Engineer: The target is a bacterial PIN domain-containing protein. The site mixes oily side chains with polar and acidic ones, so how can a binder cover the former without stranding the latter away from water? Ours is a 63-residue minibinder.

Target: MLLLDTCTLLWLVLDQDKLSARAKEAIQKNRASLFVSGISGFEVALLVKKGQLQLPISPNLWMQNCLRLHGLGEIPISIEVASQSVFLKEIHKDPADRFIIATAIANKLSILTPDKKIAEYSHVKVIW

Starting binder: MRRTIIELMHLGPYELAAYFRETGESLEAVIDEELAANPGGDPAERRRKFRHYIETKLAKVQQ

Predicted complex (target, then binder):
């Protein structure tokens, strides 16, 4: 059961050469059990708003097509996850990444991410 | 098998390049089908955005 962070989702769709060999293997072995957090929708939309990502369709439609075409499940942002993210150790300060970490803890998921700061959380398994 | 522009947007760069090589389809023809199937907005701007997205991904095959 794998939770992709936003960076990994973007690389899966746009630039698979950026995925590590271990990440590619994990995706292949877990094809029926890949997830993204609803917060990744916020992050993609923000990148588009800032001009750092150019999409020919709305961020919402692009994300929905990611779910359908790559077989990803969406985990909505719950009150539990949002509130628990505030009390995580101050290793990672970015709210979106803290939502992803709290989502993984609450749902007992491993996180597929290159982010070494996320790997510093003791209750989180990271694959890369 | 024939794919829509939406499906092509989700192929990896090498699979995308292989698609065009194997089918002989032009990118513009695939975009034409999307614009006809889902009218609305400015067609020229939508074509430019679809072309940019696909061409940016194809450029990674040459790196």
């Amino acid at each position: 059961m794998l939770l992709l962070d936003t960076c990994t989702l973007l690389w899966l769709v746009l630039d698979q050469d950026k995925l590590s060999a271990r990440a590619k293997e994990a995706i292949q072995k877990n094809r029926a059990s890949l997830f993204v957090s609803g917060i990744s929708g916020f992050e993609v939309a923000l990148l588009v708003k800032k001009g750092q990502l150019q999409l020919p369709i709305s961020p919402n439609l692009w994300m929905q097509n990611c779910l359908r075409l790559h077989g990803l499940g969406e985990i909505p942002i719950s009150i539990e996850v949002a509130s628990q993210s505030v009390f995580l150790k101050e290793i990672h300060k970015d709210p979106a990444d803290r939502f992803i970490i709290a989502t993984a803890i609450a749902n007992k998921l491993s996180i597929l991410t290159p982010d070494k700061k996320i790997a510093e959380y003791s209750h989180v398994k990271v694959i890369w | 098998m024939r794919r829509t522009i939406i499906e092509l947007m989700h192929l990896g760069p090498y699979e995308l390049a292989a698609y065009f090589r194997e089918t002989g389809e032009s990118l513009e023809a695939v975009i034409d089908e999307e614009l006809a199937a889902n009218p609305g907005g400015d067609p020229a701007e939508r074509r430019r955005k679809f072309r940019h997205y696909i061409e940016t991904k194809l450029a990674k095959v040459q790196q």

Analyst: Every structure and binding outcome here is predicted from models, not measured. The binder meets the site mainly through its first and fourth helices. Each step changes the working design, the best so far.

Engineer: Binder Gly12, in a loop, grazes target Gln16. With proline in its place, does predicted binding exceed, match or fall short of the start?

Analyst: It matches. Proline rests against Gln16, but this small contact apparently adds little. Glycine stays.

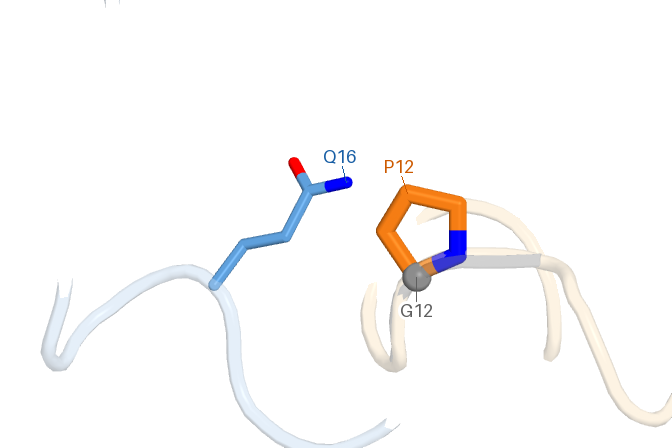
Proline in place of Gly12 near target Gln16, with the old residue gray, the new orange and the target's residues blue. The close-ups each come from a single predicted structure, whose polar contacts are dashed; the text follows the consensus of the predictions, so the two can differ.

Engineer: Tyr53, on the binder's fourth helix, lies against target Leu14, Leu55 and Pro56 and hydrogen-bonds to Trp62. Would methionine there be expected to hold more firmly?

Analyst: No, less firmly. Methionine keeps only Pro56, and binder Met9, His10 and Phe50 also lose contacts. A flexible chain probably cannot replace both the ring and its hydrogen bond.

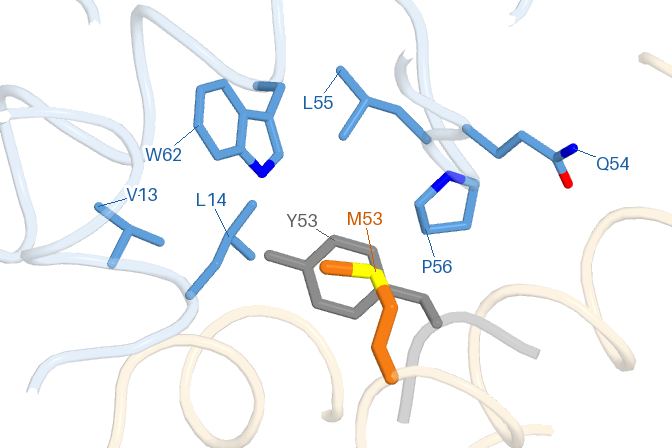
Methionine in place of Tyr53, with target Leu14, Leu55, Pro56 and Trp62.

Engineer: Consider tryptophan in place of Tyr53, glutamate in place of Ile6 and threonine in place of Tyr14. Ile6 touches target Ile57 and Asn65, while Tyr14 skims Asp17. Do they favour binding?

Analyst: They strongly disfavour it in the prediction, which yields no reliable pose. A charge beside oily Ile57 or an oversized ring could be responsible, but the changes cannot be separated.

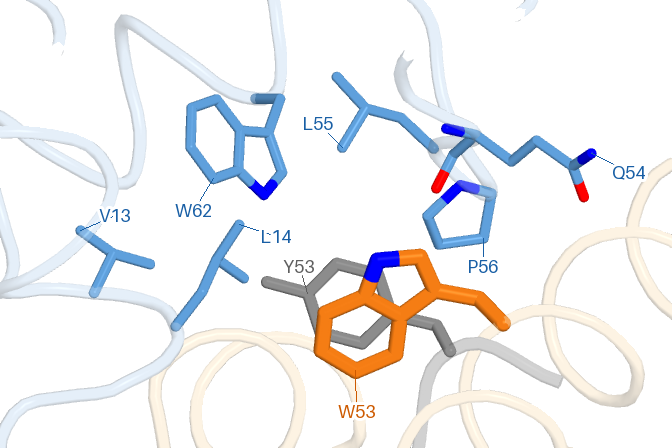
Tryptophan in place of Tyr53, with target Leu14, Leu55, Pro56 and Trp62.

Engineer: What's the verdict on phenylalanine alone in place of Tyr53?

Analyst: Very unfavourable: predicted binding is far weaker, with no trustworthy pose. Only the hydroxyl is removed, suggesting that its bond to target Trp62 matters. That doesn't explain why methionine, also lacking it, suffers less.

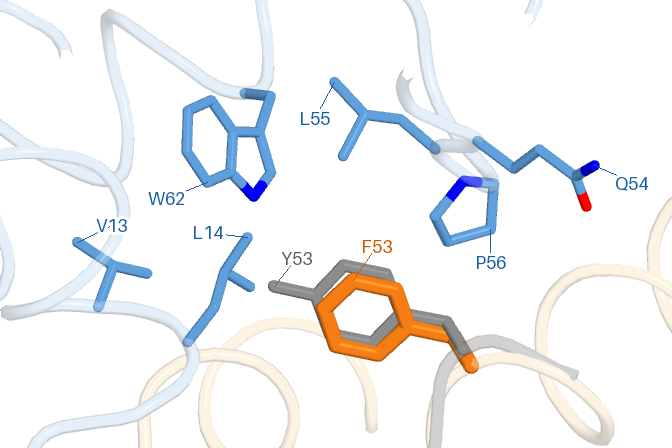
Phenylalanine in place of Tyr53, with target Leu14, Leu55, Pro56 and Trp62.

Engineer: Tyr14, on the binder's second helix, only brushes target Asp17. How does arginine in its place compare?

Analyst: It exceeds the start in predicted binding. Arginine forms a salt bridge with Asp17, and that charge pairing probably explains the gain. Binder Pro13 also reaches target Leu14 and Asp15, and Lys60 reaches Leu14, though His10 loses a hydrogen bond to target His70. This becomes the working design.

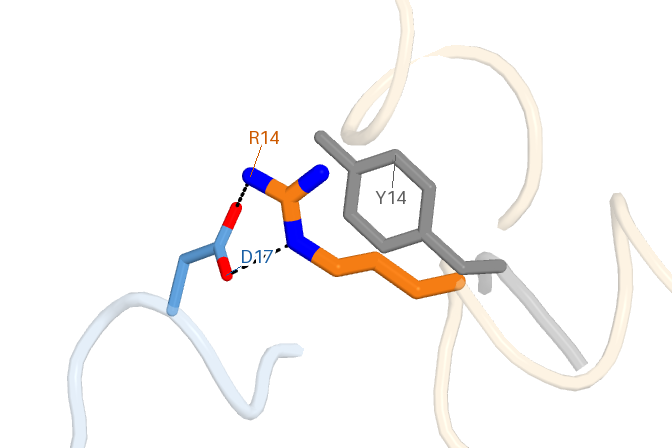
Arginine in place of Tyr14, with target Asp17.

Engineer: Binder His10 sits among target Val13, Trp62, Asn65, Cys66 and Leu69, its backbone bonded to His70. Ile6 and Phe50 share target Ile57, and Phe50 also covers Pro56. Would asparagines in place of Ile6 and His10, with tyrosine in place of Phe50, grip more firmly?

Analyst: No, less firmly in the model, and the binder docks differently. The new residues hydrogen-bond to the target's backbone around Gln28, Arg31 and Ala32. Together, these more polar side chains may suit the original oily patch poorly.

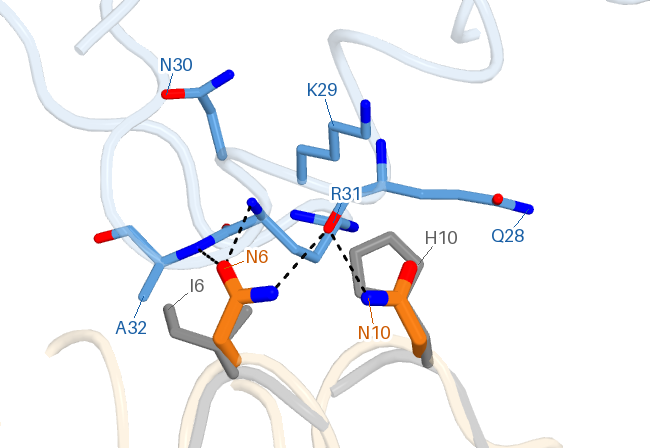
Asparagines in place of Ile6 and His10 near target Gln28, Arg31 and Ala32, with the earlier binder overlaid on the variant's pose.

Engineer: Lys60, on the binder's fourth helix, touches target Leu14 and forms a salt bridge with Asp15. Comment on glutamate in its place.

Analyst: It heavily disfavours predicted binding, and no convincing pose emerges. The reversal probably turns attraction to Asp15 into repulsion.

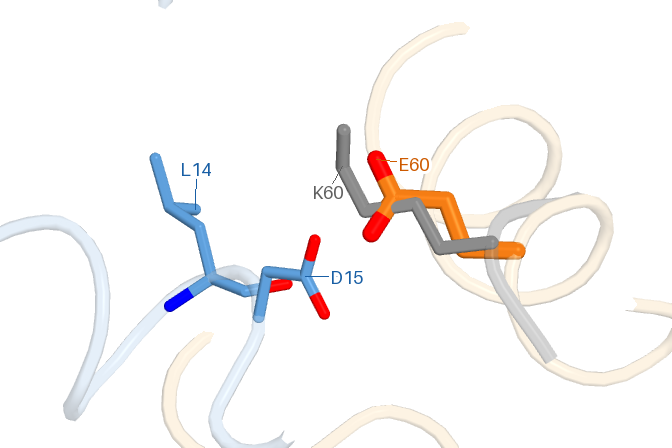
Glutamate in place of Lys60, with target Leu14 and Asp15.

Engineer: And the verdict on glutamate in place of Tyr53, the ring bonded to target Trp62?

Analyst: Unfavourable, with far weaker predicted binding and no dependable pose. Glutamate can accept a hydrogen bond, but it lacks the ring, and burying its charge among leucines would likely be costly.

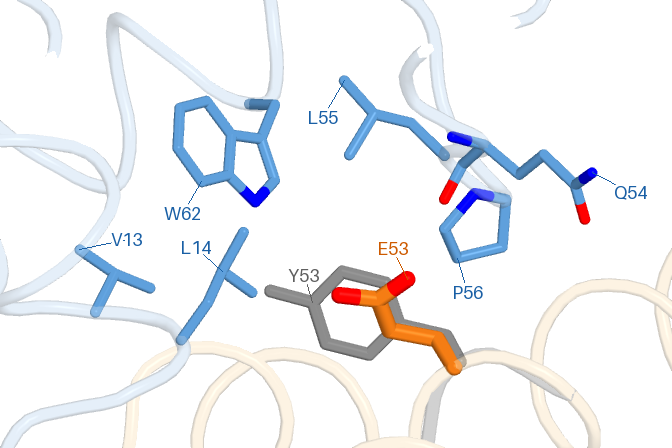
Glutamate in place of Tyr53, overlaid on the earlier design's pose, with target Leu14, Leu55, Pro56 and Trp62.

Engineer: Take tryptophan in place of His10, leucine in place of Pro13 and methionine in place of Arg14. The old residues meet the target's Trp62 pocket, its Leu14 and Asp15, and its Asp17, respectively. Does this variant exceed the working design?

Analyst: It is predicted to fall far short, without a credible pose. Methionine cannot form the salt bridge and tryptophan may crowd the pocket, but neither is isolated here.

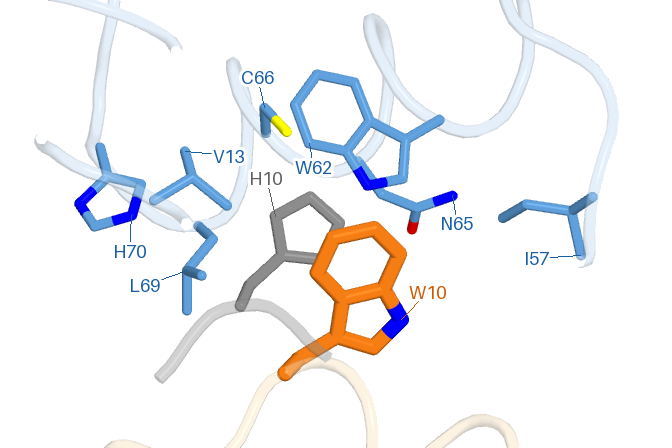
Tryptophan in place of His10, with target Val13, Trp62, Asn65, Cys66, Leu69 and His70.

Engineer: Suppose phenylalanine stands in place of His10 in that pocket, with methionine in place of Ile5 and alanine in place of Val30. Those two, on the binder's first and third helices, make no lasting target contact. A firmer hold?

Analyst: Yes, far firmer by prediction. Phe10 keeps histidine's contacts and also presses against target His70. Met5 and Ala30 stay off the target, while binder Pro13 leaves target Asp15 and Lys60 leaves Leu14. A nonpolar ring plausibly suits this largely oily pocket better, though the other changes may contribute through the fold. All three join the working design.

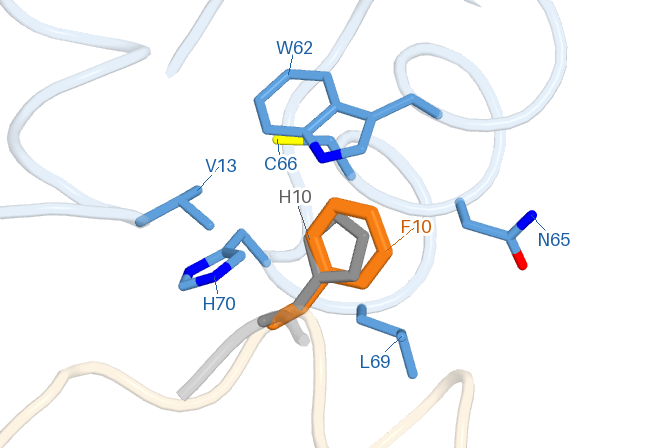
Phenylalanine in place of His10, with target Val13, Trp62, Asn65, Cys66, Leu69 and His70.

Engineer: Phe50, on the binder's fourth helix, covers target Pro56 and Ile57. Does tryptophan in its place favour binding?

Analyst: It disfavours predicted binding. Tryptophan touches the same residues, and binder Met9 even gains target Trp62, so the contacts don't explain the loss. The larger ring may fit awkwardly.

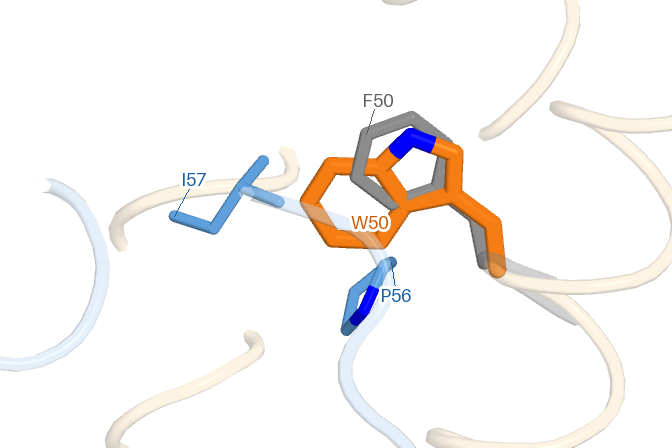
Tryptophan in place of Phe50, with target Pro56 and Ile57.

Engineer: Glu7, on the binder's first helix, hardly reaches target Leu69. What's the verdict on glutamine there?

Analyst: Neutral, with predicted binding about unchanged. Glutamine is equally peripheral, so the charge seems unimportant. Glutamate stays.

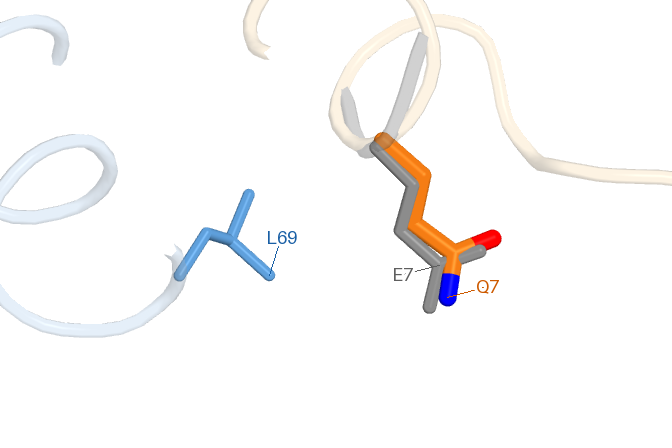
Glutamine in place of Glu7, with target Leu69.

Engineer: Next come leucine in place of Ile6, glutamate in place of Lys49 and glutamine in place of Phe50. The old side chains together cover target Pro56, Ile57 and Asn65. Is binding retained, exceeded or reduced?

Analyst: Greatly reduced in the model. Leu6 keeps Asn65 but loses Ile57, Glu49 still touches Pro56, and Gln50 only grazes it. Binder Lys57 also loses its hydrogen bond to the backbone of target Val13. Uncovering the oily patch is a likely cause, though no single change can be blamed.

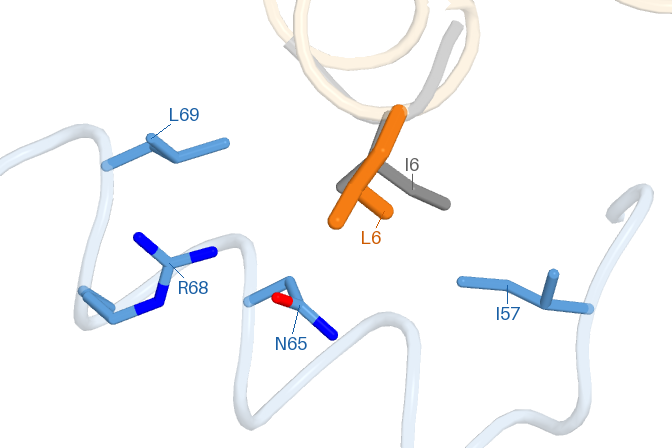
Leucine in place of Ile6, with target Ile57, Asn65, Arg68 and Leu69.

Engineer: Binder His52 leans on target Gln54 and hydrogen-bonds to it. Would phenylalanine in its place hold more firmly?

Analyst: No, about as firmly as before, by prediction. The ring keeps the contact without the hydrogen bond, so that bond may be worth little. Histidine stays.

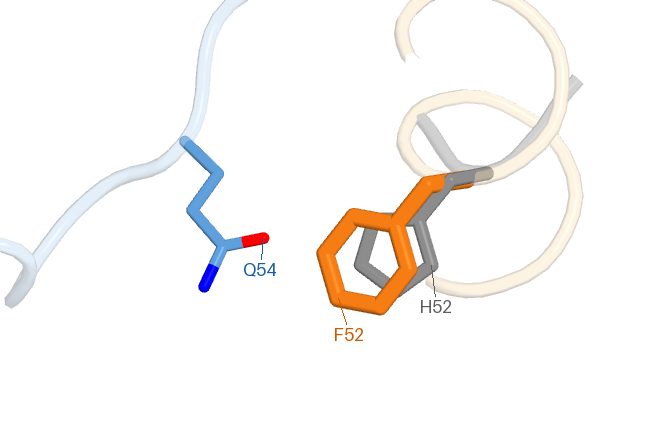
Phenylalanine in place of His52, with target Gln54.

Engineer: Comment on histidine in place of Phe10, tryptophan in place of Lys57 and tyrosine in place of Lys60. Phe10 fills the pocket, Lys57 touches target Leu14 and bonds to Val13's backbone, and Lys60 pairs with Asp15.

Analyst: They strongly disfavour predicted binding, leaving the pose uncertain. Earlier designs dock with His10, so I suspect the loss of the lysines contributes, but their share is unknown.

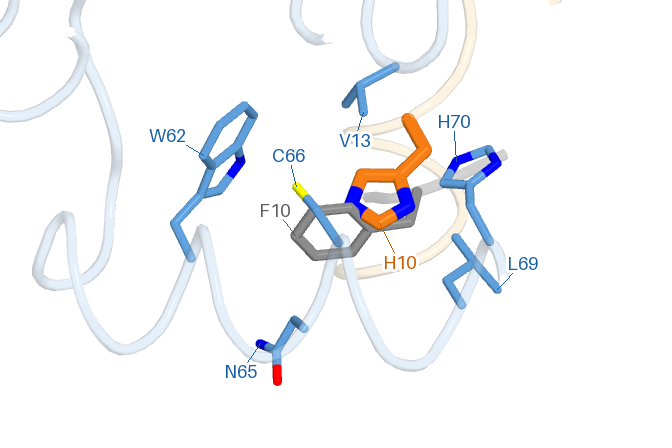
Histidine in place of Phe10, with target Val13, Trp62, Asn65, Cys66, Leu69 and His70.

Engineer: Leu11, in a binder loop, just skims target Val13. Your verdict on phenylalanine there?

Analyst: Neutral in the model. The ring makes the same glancing contact, so its bulk apparently goes unused. Leucine stays.

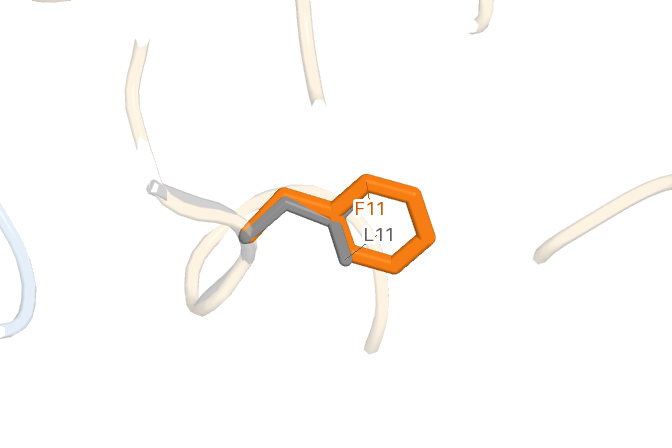
Phenylalanine in place of Leu11, with no target residue close enough to draw.

Engineer: What about tyrosine in place of the pocket's Phe10, alanine in place of Leu11, and asparagine in place of Lys49, which rests on target Pro56? Do they exceed the working design?

Analyst: They fall short in predicted binding. Tyr10 gains a hydrogen bond to the backbone of target Trp62 but no longer packs against Val13 or His70, and binder Ile6 loses target Ile57. Ala11 and Asn49 keep their predecessors' contacts. The hydroxyl may displace the ring, although its effect isn't isolated.

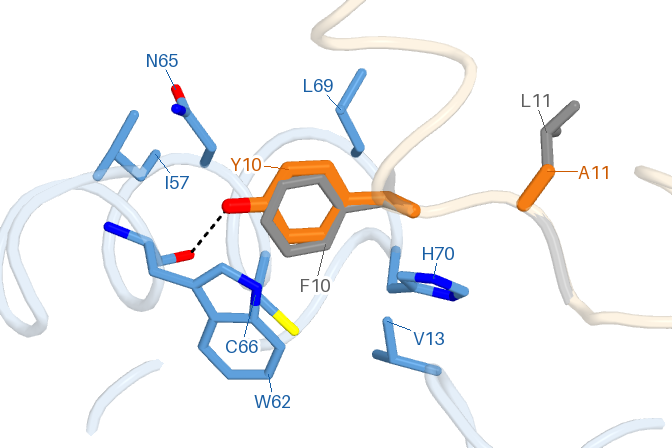
Tyrosine in place of Phe10 and alanine in place of Leu11, with target Val13, Trp62, Asn65, Cys66, Leu69 and His70.

Engineer: Would valine alone in place of Leu11, beside target Val13, give a firmer hold?

Analyst: No, the expected hold is much the same. Valine also just brushes Val13, suggesting that size matters little here. Leucine stays.

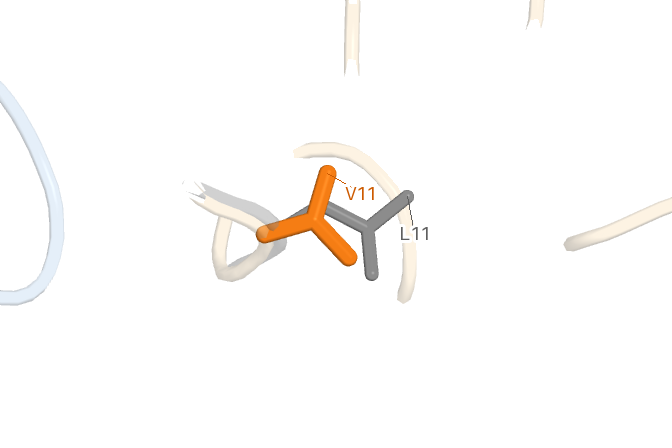
Valine in place of Leu11, with no target residue close enough to draw.

Engineer: Does tyrosine alone in place of Phe50, over target Pro56 and Ile57, favour or disfavour binding?

Analyst: Neither, by prediction. It covers both residues, although binder Ile6 slips off Ile57. A six-membered ring seems to serve with or without a hydroxyl. Phenylalanine stays.

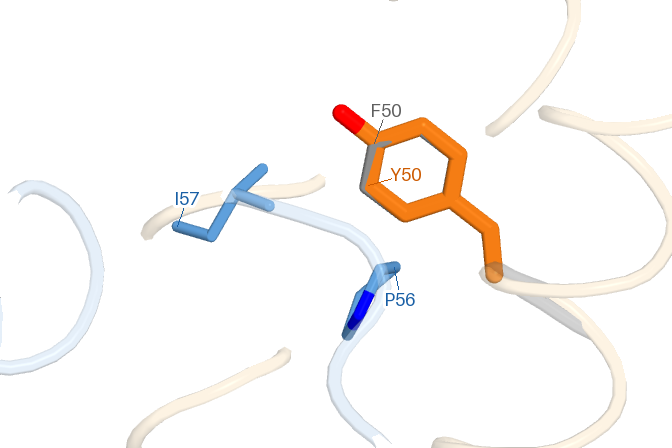
Tyrosine in place of Phe50, with target Pro56 and Ile57.

Engineer: Which design comes out best?

Analyst: The one carrying Met5, Phe10, Arg14 and Ala30. It is predicted to bind far better than the start, and its interface is modelled with confidence.

Final binder: MRRTMIELMFLGPRELAAYFRETGESLEAAIDEELAANPGGDPAERRRKFRHYIETKLAKVQQ

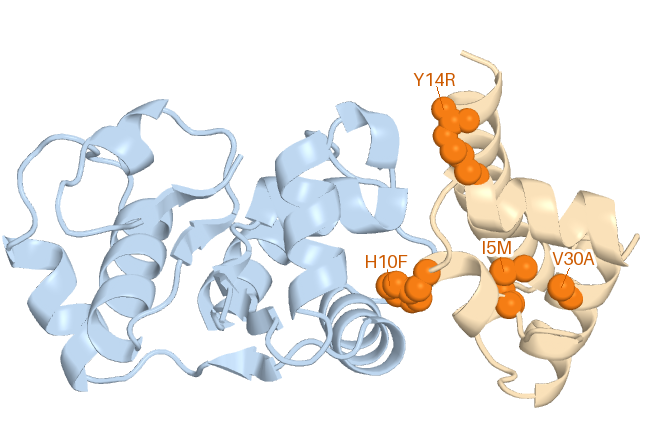
The whole final complex, with the target pale blue, the binder pale orange and the side chains that differ from the start as orange spheres.

Engineer: So what does this target want from a binder?

Analyst: The predictions favour an oily centre with well-matched polar partners around it. At binder position 10 they point to phenylalanine, among target Val13, Trp62, Cys66 and Leu69, though its gain comes alongside two other changes. Position 53 needs tyrosine, offering a ring to target Leu14, Leu55 and Pro56 and a hydroxyl to Trp62. Binder Ile6, Met9 and phenylalanine or tyrosine at 50 cover the patch around target Pro56 and Ile57.

They also favour positive charges: binder Arg14 facing target Asp17 and Lys60 facing Asp15, with Lys57 bonding to the target's backbone nearby. Binder positions 7, 11, 12 and 52 tolerate the single changes tried but gain nothing evident. The things to avoid are replacing Tyr53, putting an acid at 60, using tryptophan at 50, and making several of the oily contact positions polar at once.